The starting design is a 114-residue nanobody set against a CBS domain protein from Gammaproteobacteria.

Target sequence: MQTAADIMTKNLVTLPLTASLKDAHAITRDKGIRHLPIMEGEQFVGMLTQKRMMGAVINLLATYGANALERREGQTPVRELVEVDCATVTPDTPLLAVTDFFLKHRHGCLPVVDENGKLVGMLTSSDFVRLCRNLLASLA

Starting design: DVQLQESGGGLVQAGGSLRLSCAASGSLSSYHNVGWWRQAPGKEREFVARIYRSGSTYLADSVKGRFTISIDSAENTLALQMNRLKPEDTAVYYCFAQEMFRYWGQGTQVTVSS

Predicted structure:
């Protein structure tokens, strides 16, 4: 049986809970990452989405103006924005269950968290497209 | 479809302590994590604490140092020990059990008077 561990992305960009909105905004801008795992030490805390982050940036801009934006972003910890209530799976979660989740909930990604709460990978719909491509290629 | 039932809520003076329990119809150790959320009147639900299958715990900053989460495997119950309670801890407390999907209890009221 194939599991989350078999196809998950392991080379993850993360931020600590103490990082700022400025740090998160820079990563999203520079790397095109839409979902950032937020960590406290080795513990997975939750997810920061591009949508949530951009909403916060827009609020700061509207409240303080463009000249203060960078400073205010630097003063805003991601702790205030992190979504702690997010779905996760374990490395041993069967891929069929993961596909059922993506079909039912239309989420962009699923963090893969081990039995100790450590983030060990990430699953996206693209991982399944890659799996499908590899399987189709093996049939040729 | 685990059934979860909270107990131990009530009225307590600020600075006091309270211990919540959550009984489960199925084995709590079969879930990736179990824990507590709370909801104060007029506010969104707020994460309180979770404990993973390994025994590792994570608590919200607002309760760190004051609350402790634990599982009694023999009795198959989840506990939340709440010390040095403050009026802002007043809420309905919900236990949850999560694998991929999350199951919720009915909630128990905690009221902290000043």
């Amino acid at each position: 049986m194939q599991t989350a561990a078999d196809i998950m992305t392991k080379n993850l960009v993360t931020l600590p809970l103490t990082a700022s909105l400025k740090d998160a905004h820079a990563i999203t801008r520079d790397k095109g990452i839409r979902h950032l795992p937020i960590m406290e030490g080795e513990q997975f805390v939750g997810m920061l989405t591009q949508k949530r982050m951009m909403g916060a940036v827009i609020n700061l801009l509207a409240t303080y103006g463009a000249n203060a934006l960078e400073r205010r972003e630097g003063q805003t910890p991601v702790r205030e924005l992190v979504e702690v209530d997010c779905a996760t799976v374990t490395p041993d979660t069967p891929l069929l269950a993961v596909t059922d989740f993506f079909l039912k909930h239309r989420h962009g990604c699923l963090p893969v968290v081990d039995e100790n709460g450590k983030l060990v990978g990430m699953l996206t719909s693209s991982d399944f497209v890659r799996l499908c491509r590899n399987l189709l290629a093996s049939l040729a | 479809d685990v059934q979860l039932q909270e107990s131990g809520g009530g009225l307590v003076q600020a600075g006091g302590s309270l211990r919540l329990s959550c009984a489960a119809s199925g084995s709590l150790s079969s879930y990736h994590n179990v824990g507590w959320w709370r909801q104060a009147p007029g506010k969104e639900r707020e994460f309180v604490a979770r404990i993973y299958r390994s025994g590792s715990t994570y608590l919200a900053d607002s309760v760190k140092g004051r609350f402790t989460i634990s599982i009694d495997s023999a009795e198959n119950t989840l506990a939340l020990q709440m010390n040095r309670l403050k009026p802002e801890d007043t809420a309905v407390y919900y236990c949850f059990a999560q694998e991929m999907f999350r199951y919720w209890g009915q909630g128990t009221q905690v009221t902290v008077s000043s």

Residues are numbered sequentially along each chain, not by an antibody scheme. All structures and binding outcomes here are computed, and none is measured.

In CDR1, the binder's His32 rests on target Thr90 and Val113. CDR2 lies along the target's Glu115–Gly117 loop, while binder Arg50 hydrogen-bonds to the backbone of target Phe44. From CDR3, Met100 and Phe101 meet a largely hydrophobic patch around the target's own Phe101. Binder Arg45 and Arg102 form salt bridges with target Asp85. This design is the initial running best.

The first design combines Arg53Lys and Met100Asp, and its predicted binding is far weaker. The model cannot place it reliably, so only the old contacts offer clues. Binder Arg53 pairs with target Glu115, and Met100 lies against target Val89, Ala97 and Phe101. Lysine keeps the charge, whereas aspartate brings one to a greasy surface. That makes Met100Asp the likelier culprit, though it is not tested alone.

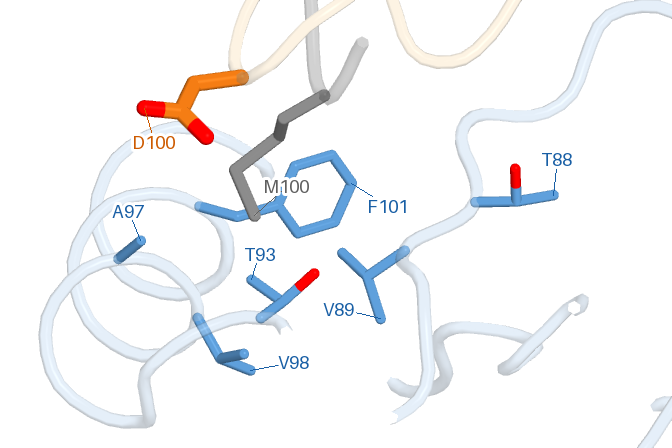
Met100Asp near target Val89, Ala97 and Phe101, with the old side chain gray, the new one orange and target residues blue. Here and below, any dashes link polar atoms that lie close in one sampled model; some don't hold up in repeat predictions, and the text doesn't count them.

Glu99Ile, in CDR3, is flagged by the model for a possible affinity loss. The glutamate only grazes target Thr88, and the variant has no dependable pose, so contacts do not explain the result.

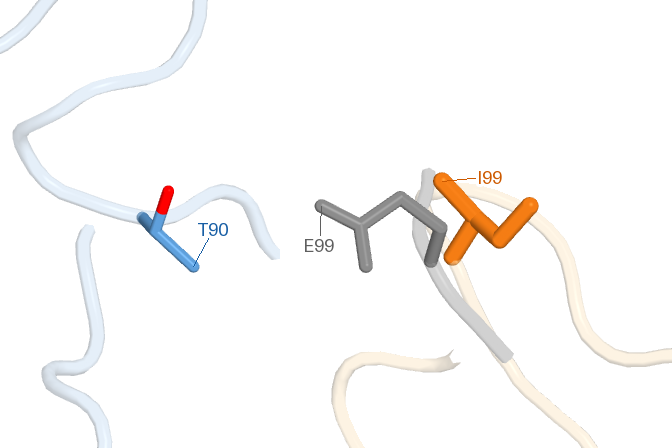
Glu99Ile beside target Thr90.

Under Ser54Thr and Ser56Leu, the interface is predicted to become weaker. Binder Ser54 hydrogen-bonds to target Asn116 and the backbone of Glu115, while Ser56 just brushes Asn116. The larger side chains may crowd this polar loop, but the variant's placement is too uncertain to tell.

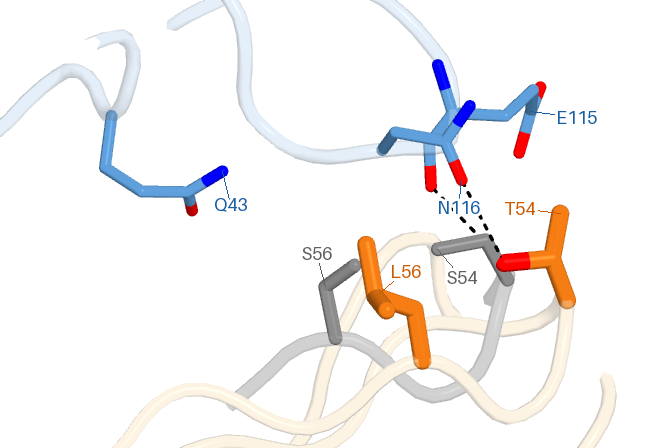
Ser54Thr and Ser56Leu with target Gln43, Glu115 and Asn116.

The next design tries His32Gln with Phe101Val; binding rises, according to the model. Where the histidine bonds to the backbone of target Val113 and Asp114, the glutamine lies along target Thr88–Thr90, hydrogen-bonding to Thr88 and the Val89 backbone. Binder Tyr52 also reaches target Val113, although binder Arg53 loses its salt bridge. The valine gives up the phenylalanine's contacts with target Phe101 and His105, so the flexible amide at 32 is the more plausible source of the gain. Both substitutions enter the running best.

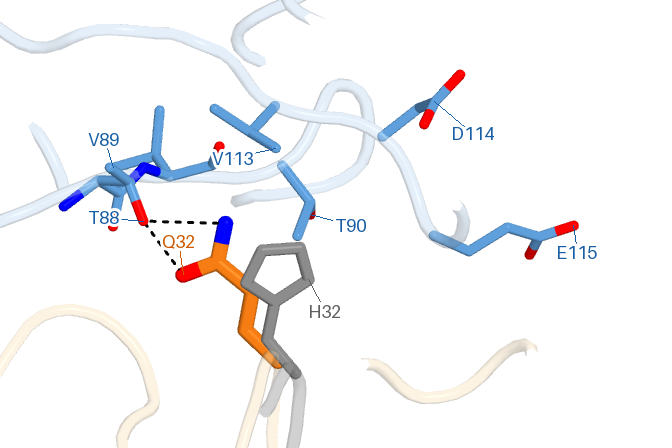
His32Gln among target Thr88, Val89, Thr90 and Val113.

Introduced into the running best, Tyr52Thr and Arg53Ser are expected to loosen binding sharply. Binder Tyr52 covers target Val113, Asn116 and Gly117, whereas Arg53 now hardly reaches target Glu115. No reliable pose emerges, but threonine is probably too short to replace the ring.

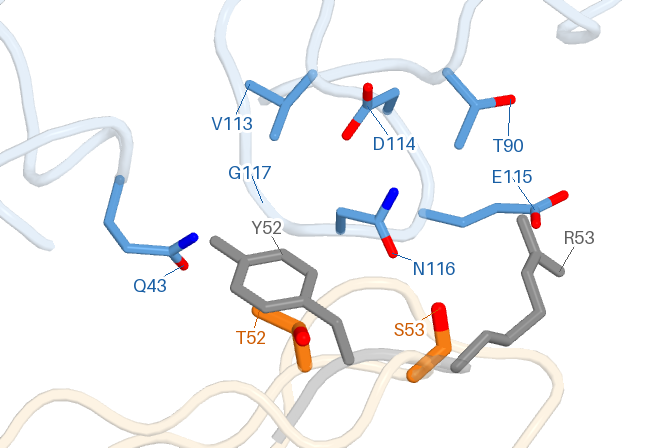
Tyr52Thr and Arg53Ser by target Val113, Glu115, Asn116 and Gly117.

For the Gln32Arg and Tyr52Phe variant, computed binding strength seems far lower than for the running best. Again the binder finds no convincing position. Arginine may be too long for the glutamine's site along target Thr88–Thr90, while phenylalanine keeps the ring facing target Asn116 and Gly117 but removes its polar group. Their effects cannot be separated.

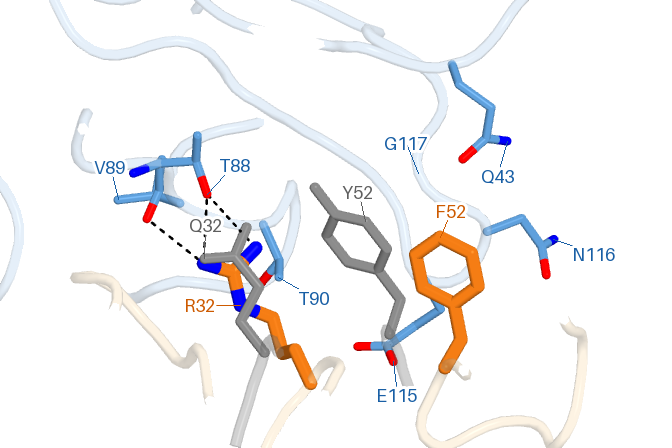
Gln32Arg and Tyr52Phe with target Thr88–Thr90 and Glu115–Gly117.

Arg53Lys, Ser54Gly, Val101Tyr and Arg102Lys together are flagged for a predicted affinity gain. Binder Lys53 now rests on target Glu115 and bonds with it backbone to backbone. Gly54 sheds the serine's side-chain contacts but keeps its own backbone bond to that residue. Tyr101 restores a ring against target Phe101 and His105, and Lys102 retains the salt bridge to target Asp85. Binder Ser56 and Thr57 also gain hydrogen bonds to target Gln43. A better-seated CDR2 and the recovered aromatic packing could both contribute, and all four substitutions are carried forward.

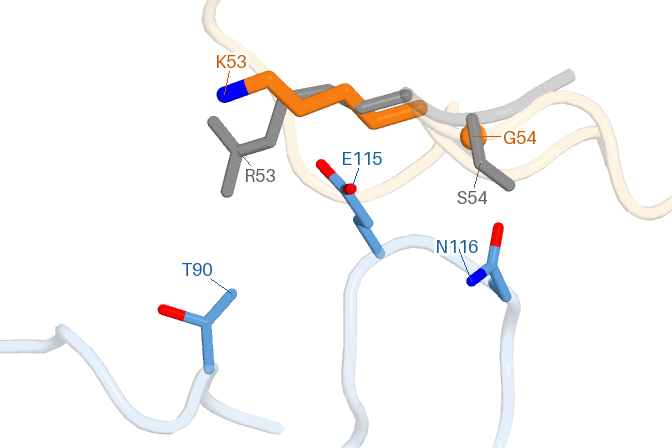
Ser54Gly and Arg53Lys alongside target Glu115 and Asn116.

With Tyr101Leu and Lys102Pro, the modelled interface becomes weaker. The leucine touches target Ala87 and Phe101 but misses His105, and proline cannot form the salt bridge to target Asp85. New contacts elsewhere, including binder Trp37 on target Val84, apparently fail to compensate.

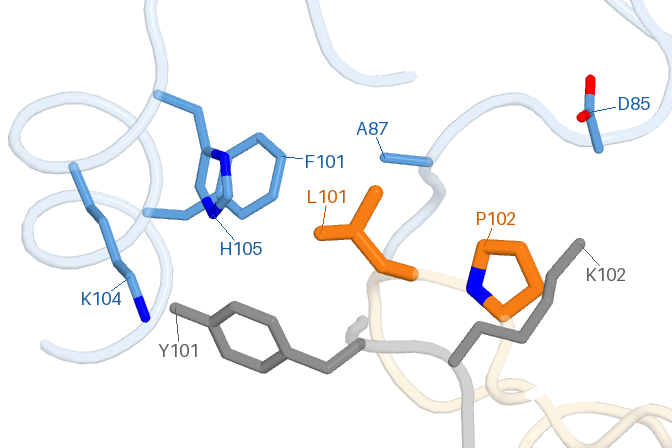
Tyr101Leu and Lys102Pro near target Asp85, Ala87, Phe101 and His105.

Another design tries Tyr52Asn, Ser56Phe, Tyr58Glu and Glu99Asp; predicted binding drops steeply. The pose shifts. Binder Asn52 leaves the tyrosine's site for the backbone of target Phe44, and Phe56 trades the serine's hydrogen bonds for packing against target Leu17, Glu40 and Val45. Glu58 keeps no lasting contact, whereas the tyrosine rests on that valine. Asp99 gains a backbone bond with target Thr88, but binder Gln32 loses its bonds to Thr88 and Val89. The new arrangement seems a poor exchange for the original anchors.

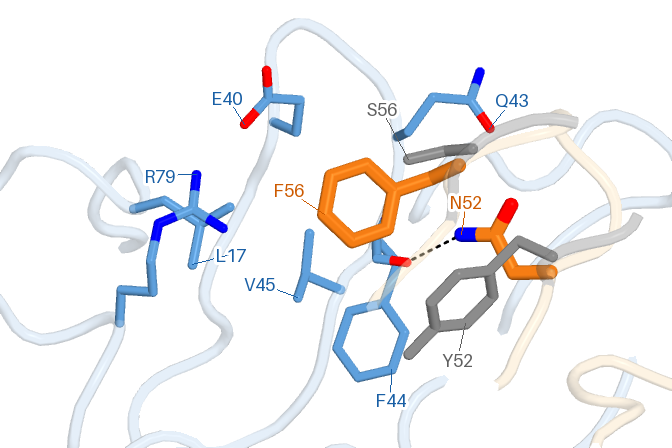
Tyr52Asn and Ser56Phe, with the old binder overlaid on the new pose, near target Leu17, Glu40, Phe44 and Val45.

Placed in the running best, Ser56Asp, Tyr58Phe, Glu99Lys and Tyr101Arg greatly loosen computed binding. Binder Asp56 still touches target Asn116 but lacks the serine's hydrogen bonds to it and to Gln43. Arg101 replaces aromatic packing with a positive charge near target Lys104, which should repel it. These look costlier than Phe58, which spreads over target Glu40, Gln43 and Val45, or Lys99, which stays marginal to the interface.

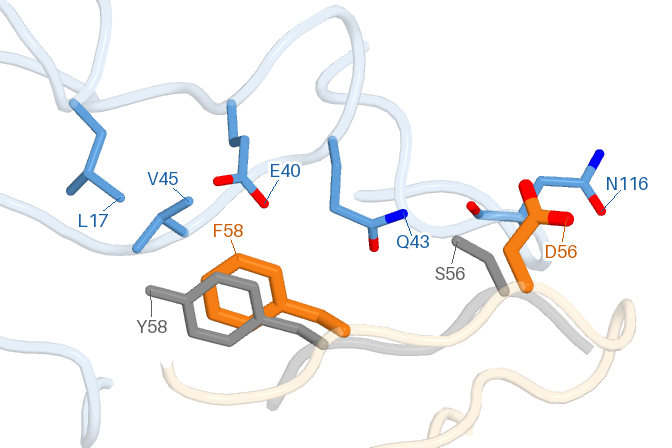
Tyr58Phe and Ser56Asp with target Glu40, Gln43, Val45 and Asn116.

For Ser56Tyr with Thr57Val, predicted binding strength is lower than for the running best. The tyrosine leans on target Gln43 and Asn116 without reproducing the serine's hydrogen bonds, and binder residue 57 loses its backbone bond to Gln43. Since valine has the same backbone, that loss suggests a local displacement.

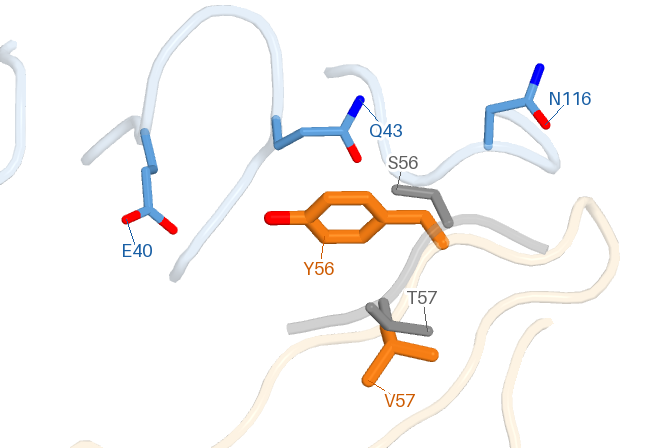
Ser56Tyr and Thr57Val facing target Glu40, Gln43 and Asn116.

Lys102Tyr is flagged for a possible loss of modelled affinity. The tyrosine lies against target Asp85 and bonds to the Val84 backbone, but the salt bridge is gone. Binder Arg50 also moves from the backbone of target Phe44 and Val45 to that of Val84. This single substitution suggests that a positive charge at 102 helps hold the wider interface in register.

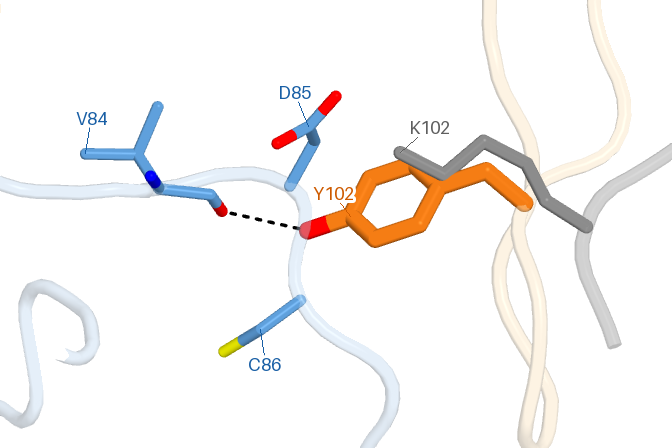
Lys102Tyr next to target Val84, Asp85 and Cys86.

Under Thr57Arg, Tyr58Ile, Tyr101Phe and Lys102Val, the interface is expected to become much weaker. Binder Arg57 loses the threonine's bond to target Gln43, and Ile58 moves off target Val45 onto Gln43. Phe101 preserves the tyrosine's packing and adds target Ala87, so it looks the mildest change. Val102 touches target Asp85 but cannot pair with its charge, and binder Arg50 again abandons target Phe44 and Val45.

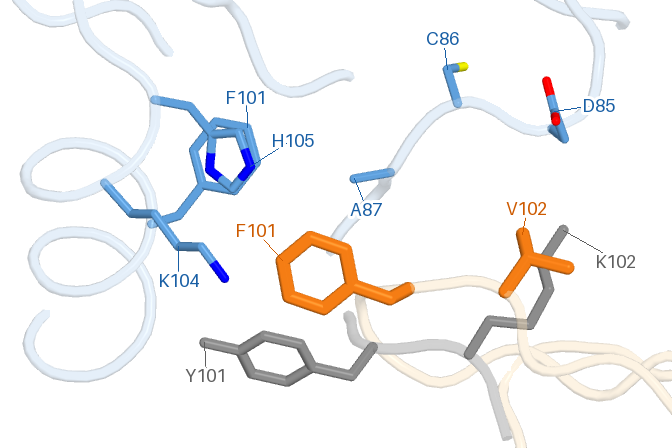
Tyr101Phe and Lys102Val near target Asp85, Ala87, Phe101 and His105.

The next design tries Gln32Phe; binding falls, according to the model. The ring contacts target Thr88 and Val113 but cannot make the glutamine's hydrogen bonds to Thr88 and the backbone of Val89 and Val113. Binder Tyr52 also slips off target Val113 and Asn116. The site appears to reward hydrogen bonding over hydrophobic bulk.

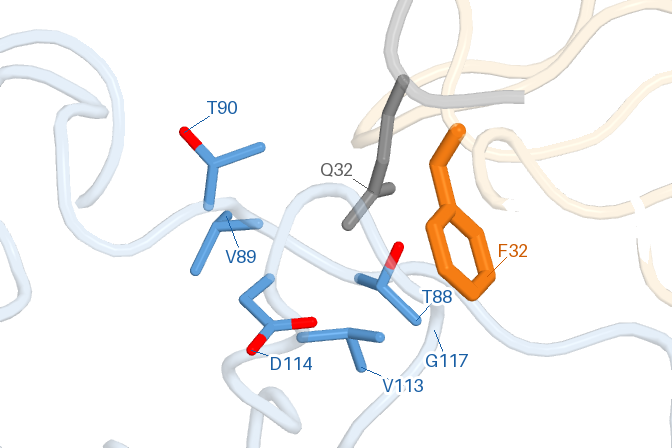
Gln32Phe among target Thr88, Val89, Thr90 and Val113.

Introduced into the running best, Tyr52Trp tightens predicted binding. The tryptophan keeps the tyrosine's contacts with target Val113, Asn116 and Gly117, extends to Phe44 and hydrogen-bonds to Gln43. Binder Ser56 loses its own bond to that glutamine, while binder Gln32 regains packing on target Thr88. The broader ring, with its hydrogen-bond donor, probably fills the site better, and it is kept.

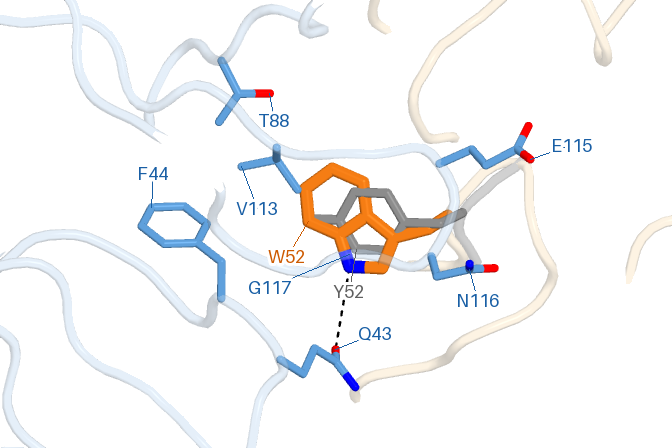
Tyr52Trp surrounded by target Gln43, Phe44, Val113, Asn116 and Gly117.

This is the best design overall, with a confidently modelled interface and far stronger predicted binding than the start. It carries His32Gln, Tyr52Trp, Arg53Lys, Ser54Gly, Phe101Tyr and Arg102Lys.

Final design: DVQLQESGGGLVQAGGSLRLSCAASGSLSSYQNVGWWRQAPGKEREFVARIWKGGSTYLADSVKGRFTISIDSAENTLALQMNRLKPEDTAVYYCFAQEMYKYWGQGTQVTVSS

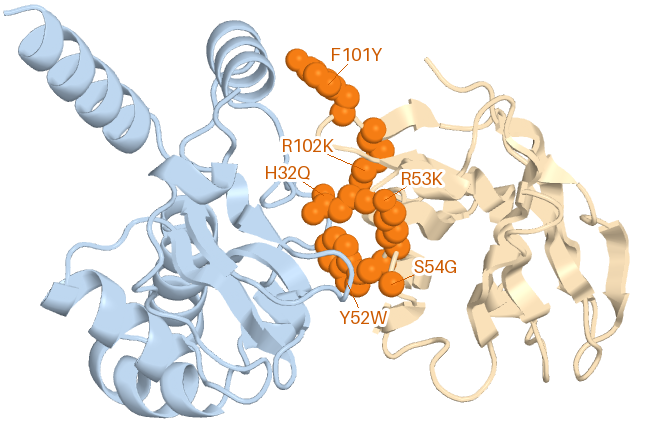
The final complex, with the target pale blue, the binder pale orange and side chains that differ from the start as orange spheres.

Against this target, the predictions favor glutamine at binder position 32, hydrogen-bonding along the target's Thr88–Thr90 strand, and tryptophan at 52, bridging target Gln43 and Phe44 to Val113 and the Asn116 loop. They also favor a positive residue at 102, joining binder Arg45 opposite target Asp85. These preferences are the best supported, because each position has a single-substitution comparison.

The remaining evidence comes from combined changes. It favors hydrophobic methionine at binder position 100 and an aromatic ring at 101 for the patch around target Phe101, although valine at 101 appears in one improved design. In CDR2, it favors Lys53 and Gly54 bonding through their backbones to target Glu115, small polar residues at 56 and 57, and tyrosine at 58 over target Val45. The predictions argue against phenylalanine at 32 and an uncharged residue at 102. More tentatively, they discourage arginine at 32, small side chains at 52, bulk at 56, and charges at 100 or 101.